Engineer: The target is a nucleotidyltransferase domain-containing protein from Thermoprotei: MARIIEERLRAREGAIQEAREFSDCVSEILEEITAILYGSYARGDFNEWSDIDVLIIAKELPQNPLERLDLIDTCIKRYPRVEPILITVSEFIRMRHKNLAILEALEKGIKLIDRLNIG

The starting design is a 72-residue minibinder: MFSEEELEKIAYYLRRFLRKQGLPEVEVDDDLVEEVARRVDPHIPSPEDRDGRLKLRASQFLFVVFLDDLNQ

Modelled complex:
């Protein structure tokens, strides 16, 4: 019992650290970002199959959402467990009161970086 | 162009992502799968870890383009 709980606490802390390292990598490329860990690792109900979900918000990104992933491909390759979503500040403002994942990120998320002070 | 097997993977990733977003009731039909496949195809430059790259691009496209419209 205690060994399983300790293993879960270490796994969660490891995922948070991995998400922070990913976010630092992205920040070196995109500069001023807000990065929020959300999903099962932020809530604490993860399992061994869970992705590490990170929301990245930046002032300017390519309009084509897939080109955004290309910009940070180096970081994605380095941290393959991380599932990022990249949106602009304008998209965040438009979505934040309606999008369930963004609402969860704002309520229960862990801010890894907050250079944009939007939260 | 994606094979039938790869289109089935796209459908699987879209349903999985929708479940994670709290929208398991949103239907993933053939038209959505084909649109995602068409948009994602030019952004998978490496054959290594093709499934992981497909998953991320499908999720990003769905979130930014499709779910934005649904959450209006």
């Amino acid at each position: 019992m205690a060994r399983i709980i300790e293993e879960r606490l270490r796994a969660r802390e490891g995922a948070i650290q991995e998400a922070r390292e990913f976010s630092d990598c992205v920040s070196e490329i995109l500069e001023e970002i807000t990065a929020i860990l959300y999903g099962s690792y932020a809530r604490g109900d993860f399992n061994e199959w869970s992705d590490i979900d990170v929301l990245i918000i930046a002032k300017e990104l390519p309009q084509n959402p897939l080109e955004r992933l290309d910009l940070i491909d180096t970081c994605i390759k380095r941290y393959p467990r991380v599932e990022p979503i990249l949106i602009t500040v304008s998209e965040f403002i438009r979505m934040r009161h309606k999008n369930l994942a963004i609402l969860e990120a704002l309520e229960k998320g862990i801010k890894l970086i907050d250079r944009l002070n939007i939260g | 162009m994606f094979s039938e097997e790869e289109l089935e993977k796209i459908a699987y990733y879209l349903r999985r992502f929708l479940r994670k977003q709290g929208l398991p009731e949103v239907e993933v039909d053939d038209d959505l799968v084909e649109e995602v496949a068409r948009r994602v195809d030019p952004h998978i430059p490496s054959p290594e870890d093709r499934d992981g790259r497909l998953k991320l691009r499908a999720s990003q496209f769905l979130f930014v383009v499709f779910l934005d419209d649904l959450n209006q």

What does the site look like?

Analyst: The target offers hydrophobic surface around Pro65, Leu66 and Leu69, and around Ile85, Ile87, Met95 and Ile102. The binder's third helix covers both patches, while its first faces the target's acidic Asp51, Asp53 and Glu83. All structures and binding outcomes here come from computation rather than measurement.

Engineer: The first trial makes R16H, F17N and F63I. In the parent sequence, the best design so far, Arg16 pairs with target Asp51, Phe17 touches Ile85, and Phe63 covers the patch around Ile85. What happens?

Analyst: The result is a far poorer predicted binder. His16 and Asn17 only graze the target, and Ile63 reaches just target Ile85. Lost hydrophobic coverage is a plausible cause, though no change is isolated.

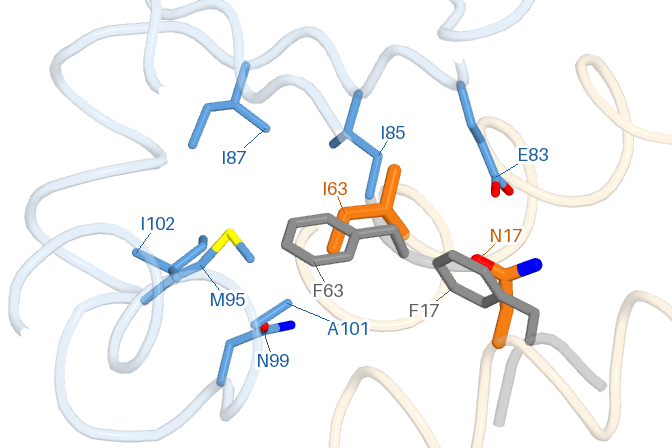
F63I and F17N near target Glu83, Ile85 and Met95, with old side chains gray, new ones orange and target residues blue. These views use one predicted model apiece and draw its polar contacts as dashes; only those that persist from model to model count as bonds in the text.

Engineer: What about K20R, R39L and L56F? Binder Lys20 bridges the acidic cluster, Arg39 in helix 2 grazes target Leu66, and Leu56 in helix 3 rests against target Ile76, Glu83 and Pro84.

Analyst: That is a much poorer predicted binder. Arg20 keeps the salt bridges, but Phe56 loses target Pro84 and Phe17 leaves target Ile85. The larger ring may fit badly.

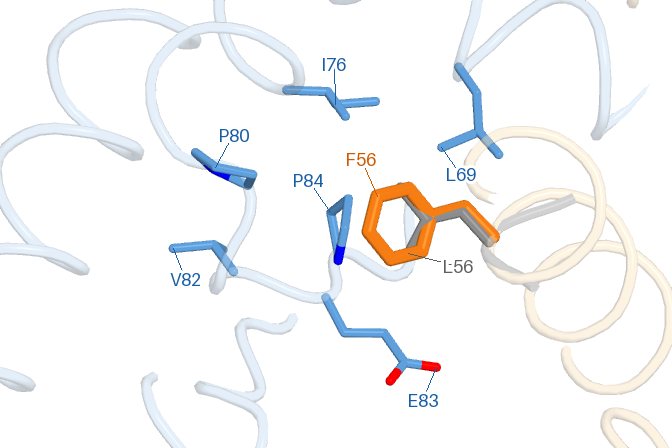
L56F beside target Ile76, Glu83 and Pro84.

Engineer: And K20H with R39M, at those same positions facing the acids and target Leu66?

Analyst: They make a poorer predicted binder. Both new residues make only marginal contact, and binder Ser59 loses its hydrogen bond to target Glu83. Histidine may sit awkwardly here, but the contacts don't settle the cause.

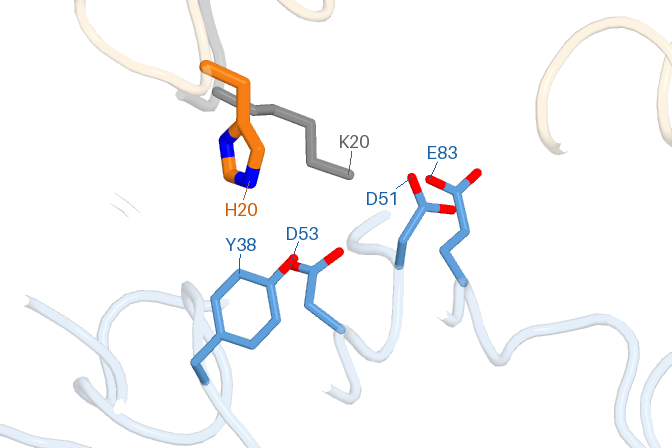
K20H near target Tyr38, Asp51, Asp53 and Glu83.

Engineer: K20Q, again facing the acids, comes with Q60Y. Binder Gln60 lies mid-helix 3, hydrogen-bonding to the backbone of target Pro65 and Leu86.

Analyst: This is a far poorer predicted binder, with no reliable placement on the target. Tyrosine probably cannot replace the compact amide, which both donates and accepts hydrogen bonds.

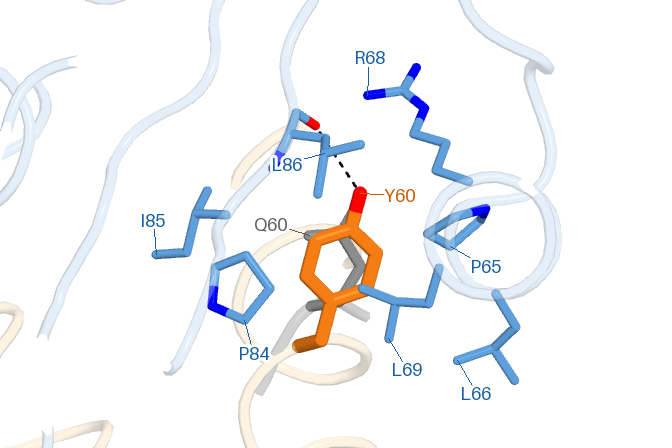
Q60Y among target Pro65, Leu66, Leu69 and Leu86.

Engineer: How about F17N and K20S, replacing the residues on target Ile85 and the acidic cluster?

Analyst: It is about as good a predicted binder, and the parent sequence stays. The old contacts go, but binder Gln21 hydrogen-bonds to target Asn99, Val40 meets target Leu66, and Arg57 pairs with target Asp73. These may compensate; neither Phe17 nor Lys20 seems indispensable.

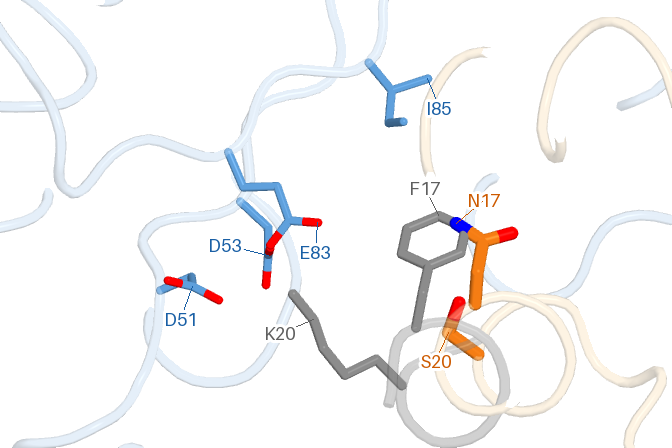
K20S and F17N near target Asp51, Asp53, Glu83 and Ile85.

Engineer: Take V40D, R57I and F63W. Binder Val40 in helix 2 skims target Leu66. Arg57 in helix 3 lies on target Leu66 and Leu69 and pairs with Asp70, while Phe63 covers the Ile85 patch.

Analyst: A poorer predicted binder results. Trp63 reaches target Leu55 and Ala101, but Ile57 keeps only Leu66, and Gln60 loses its bond to target Pro65. The bulky indole may shift the helix.

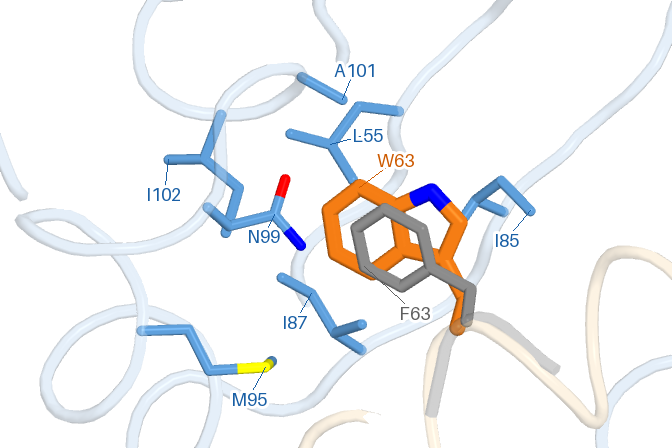
F63W among target Leu55, Ile85, Met95 and Ala101.

Engineer: What if K20E accompanies R57I? Both old residues form salt bridges with target acids.

Analyst: The pair gives a much poorer predicted binder whose docking is uncertain. The target's acidic cluster would likely repel Glu20.

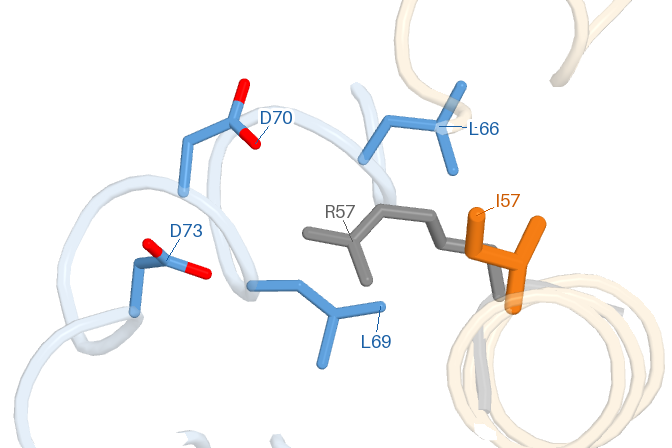
R57I beside target Leu66, Leu69 and Asp70.

Engineer: Consider V40A, F63Y and N71R. Val40 skims target Leu66, Phe63 covers the Ile85 patch, and Asn71, near the binder's end, touches target Lys98.

Analyst: This design is a far poorer predicted binder and has no dependable bound structure. Burying a hydroxyl could be costly, as could putting arginine beside lysine.

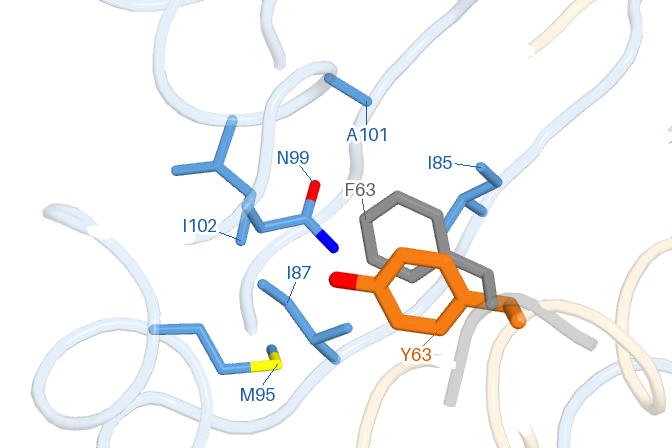
F63Y among target Ile85, Ile87, Met95 and Ile102.

Engineer: And just V40D and F63W, facing target Leu66 and the Ile85 patch?

Analyst: That is a far poorer predicted binder, with no settled position. Charge beside leucine or excess bulk might be responsible. The version that included R57I fares less badly, so R57I seems to help in that setting.

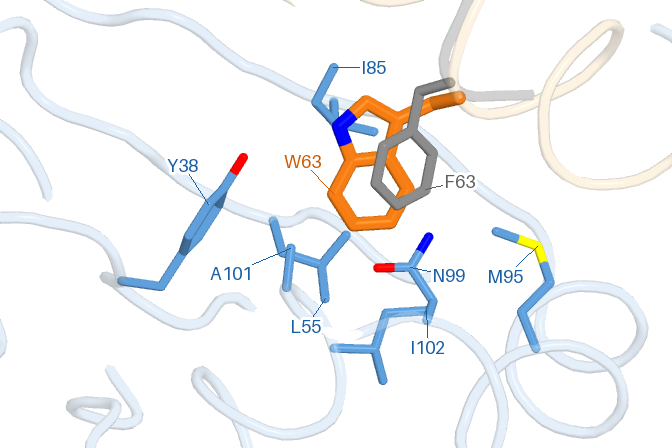
F63W near target Tyr38, Ile85, Met95 and Ile102.

Engineer: What do K20R and V40L do, at the acidic cluster and the edge of target Leu66?

Analyst: They yield a poorer predicted binder. Leu40 gains packing against target Leu66, but Arg20 bridges only to target Asp53, and Phe17 leaves target Ile85. Both trials with Arg20 lose that contact, suggesting that arginine disturbs helix 1.

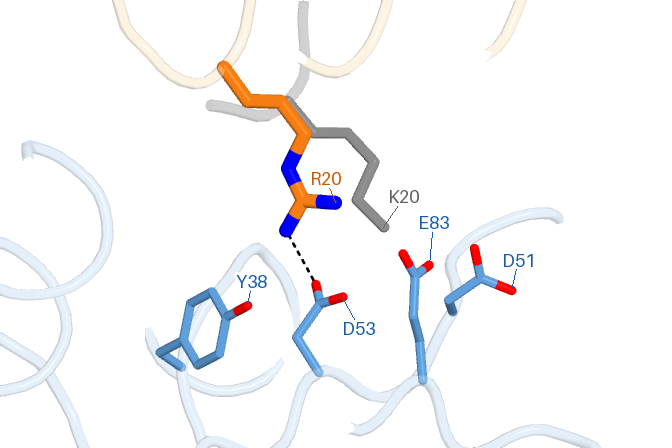
K20R near target Asp51, Asp53 and Glu83.

Engineer: Next come V40W and V64K. Binder Val40 skims target Leu66, and Val64 in helix 3 sits against target Pro65.

Analyst: The outcome is a much poorer predicted binder that cannot be placed with confidence. Tryptophan may crowd the interface, and lysine probably suits the nonpolar proline ring badly.

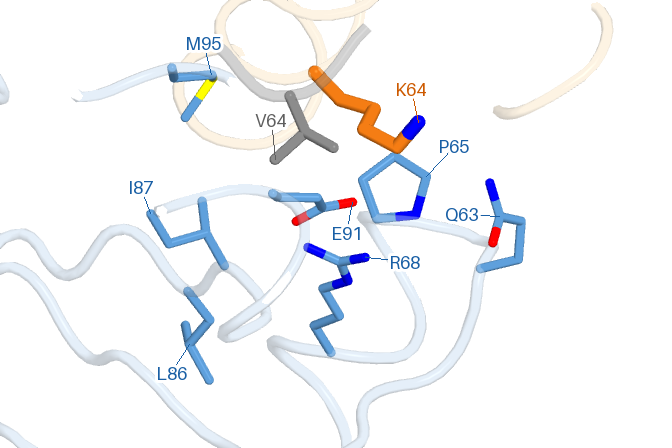
V64K near target Pro65, Arg68 and Leu86.

Engineer: What of F17V, K55T and Q60S? Phe17 touches target Ile85, Lys55 pairs with target Asp51, and Gln60 bonds to the target backbone.

Analyst: Together they make a far poorer predicted binder, with no trustworthy pose. Serine is probably too short to span glutamine's hydrogen bonds, though the other changes may contribute.

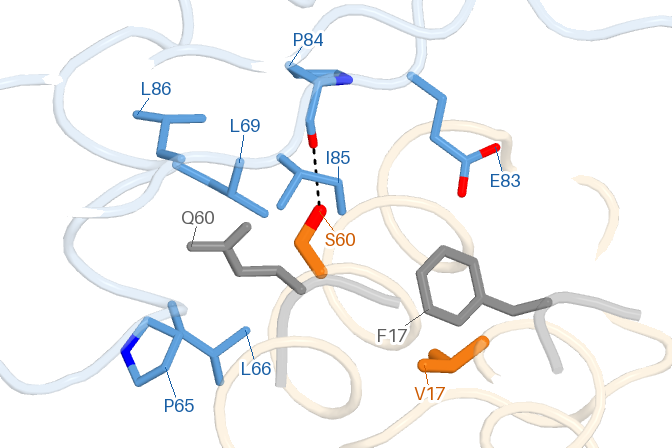
Q60S and F17V near target Pro65, Ile85 and Leu86.

Engineer: Suppose the changes are F63Y, V65L and N71T, where the old residues touch the target's Ile85 patch, Pro65 and Lys98, respectively.

Analyst: Then the design is a far poorer predicted binder. Tyr63 hydrogen-bonds to target Asn99 but gives up Met95 and Ile102. Leu65 keeps target Pro65, and Thr71 has no lasting partner. The new bond may not repay the lost packing.

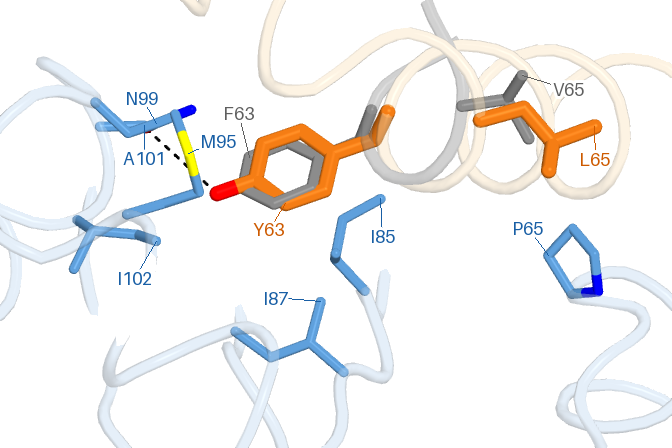
F63Y and V65L near target Pro65, Ile85 and Asn99.

Engineer: How do R53N, V64F and D68L fare? Along helix 3, Arg53 pairs with target Asp73 near Lys77, Val64 touches target Pro65, and Asp68 pairs with target Arg94 and touches Met95.

Analyst: They give a poorer predicted binder. Phe64 keeps target Pro65, but both salt bridges disappear, which may outweigh the added packing elsewhere on target Leu66.

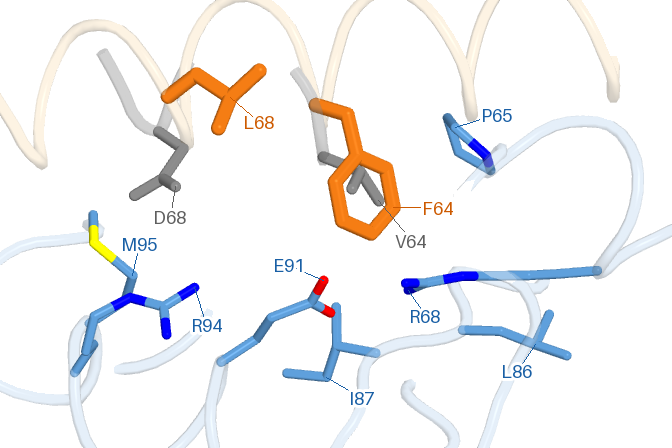
V64F and D68L near target Pro65, Arg94 and Met95.

Engineer: And R53E with R57N, replacing the partners of target Asp73 and Asp70?

Analyst: This is a poorer predicted binder too. Asn57 still touches target Leu66 and Leu69, but neither salt bridge survives, and Glu53 likely repels nearby target Asp73.

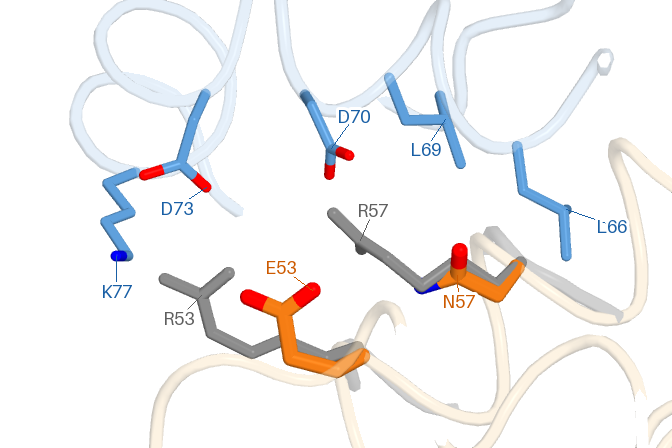
R57N and R53E near target Leu66, Asp70 and Asp73.

Engineer: What about L23Y, G52H and S59G? Binder Leu23, in a loop, and Gly52, in helix 3, have no steady partners. Ser59 hydrogen-bonds to target Glu83.

Analyst: That is a far better predicted binder, and it becomes the parent sequence. Tyr23 lies against target Leu100 and hydrogen-bonds to its backbone, His52 meets target Pro80, and Gly59 merely brushes target Ile85. Widening the interface plausibly outweighs the lost serine bond, though no single change can take the credit.

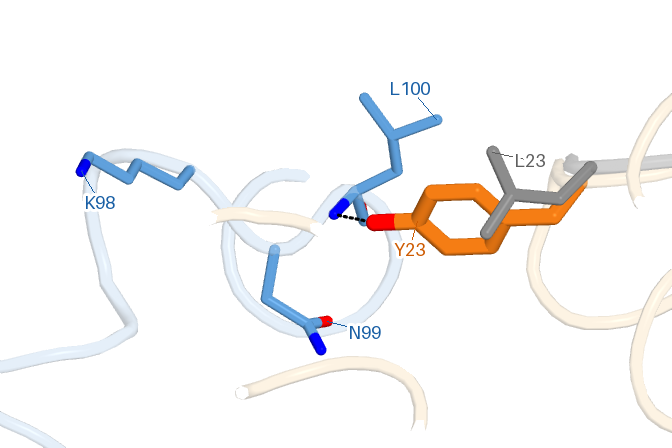
L23Y beside target Lys98, Asn99 and Leu100.

Engineer: On that parent sequence come L56Y and Q60V. Leu56 rests on target Ile76, Glu83 and Pro84, and Gln60 bonds to the backbone of target Pro65 and Leu86.

Analyst: The result is a much poorer predicted binder. Tyr56 adds hydrogen bonds to the backbone of target Pro80 and Val82, but Val60 cannot make glutamine's, and Tyr23 loses its bond to target Leu100. Those losses probably dominate.

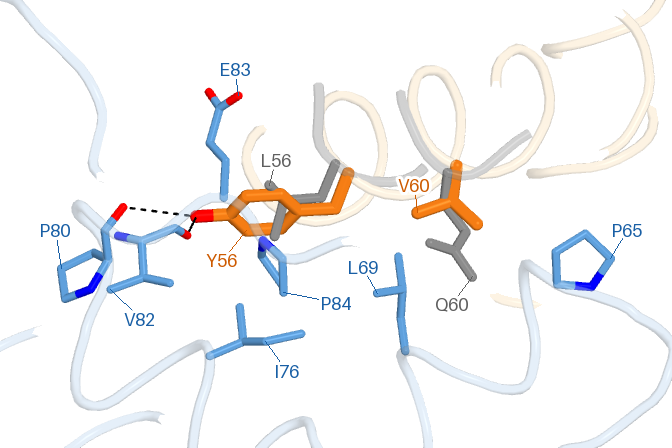
L56Y and Q60V near target Pro65, Pro80 and Val82.

Engineer: And I10V with R57L, on the same parent sequence? Ile10 in helix 1 has no steady target contact, while Arg57 touches target Leu66 and Leu69 and pairs with Asp70.

Analyst: This is a better predicted binder, and both changes are kept. Val10 stays off the interface, and Leu57 holds both target leucines without the salt bridge. Binder Asp49 pairs with target Lys77 and His52 bonds to the backbone of target Pro80, although Gln60 leaves the two leucines. Leucine may suit this nonpolar patch, but an effect of Val10 on the fold cannot be excluded.

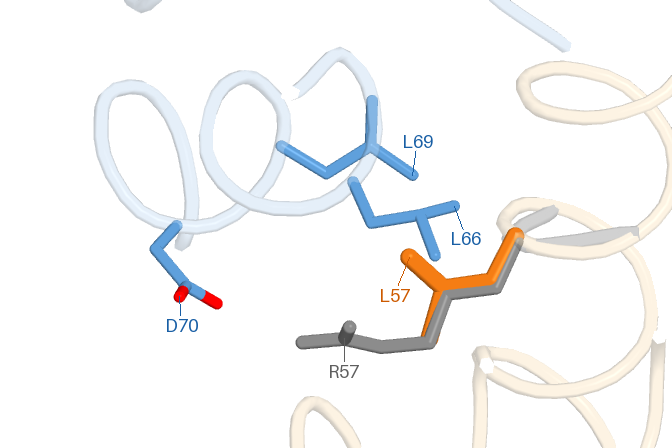
R57L beside target Leu66, Leu69 and Asp70.

Engineer: Which design is best overall?

Analyst: The one carrying I10V, L23Y, G52H, R57L and S59G. It is a far better predicted binder than the start, with a confidently modelled interface: MFSEEELEKVAYYLRRFLRKQGYPEVEVDDDLVEEVARRVDPHIPSPEDRDHRLKLLAGQFLFVVFLDDLNQ

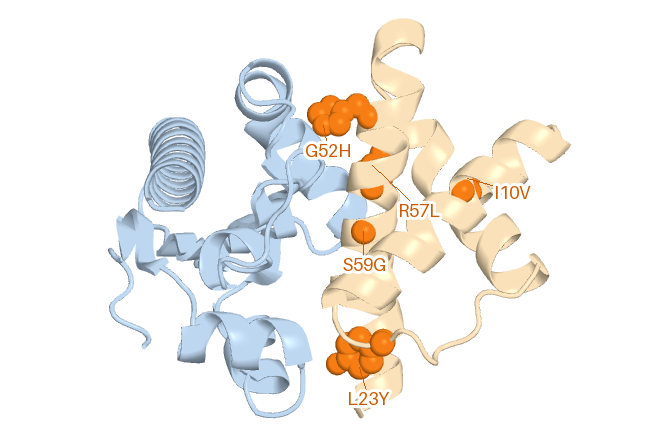
The final complex, with the target pale blue, the binder pale orange and side chains that differ from the start as orange spheres.

Engineer: What does this target want from a binder?

Analyst: The predictions favor a third helix with phenylalanine at 63 on the target's Ile85 patch, glutamine at 60 bonding to its backbone, and moderately sized nonpolar residues at 56, 57 and 64. Around that core, they favor binder Arg16, Arg53 and Lys55 facing target acids, and binder Asp49 and Asp68 facing target Lys77 and Arg94. Binder Tyr23 and His52, introduced with Gly59, extend the interface to target Leu100 and Pro80. Binder Phe17 and Lys20 appear replaceable, though not by just anything.

Since the changes come in groups, the cautions are inferences: avoid replacing binder Gln60 or Phe63, putting large rings at 56, placing charge at 40 or 64, or pointing acids from 20 or 53 at the target's own.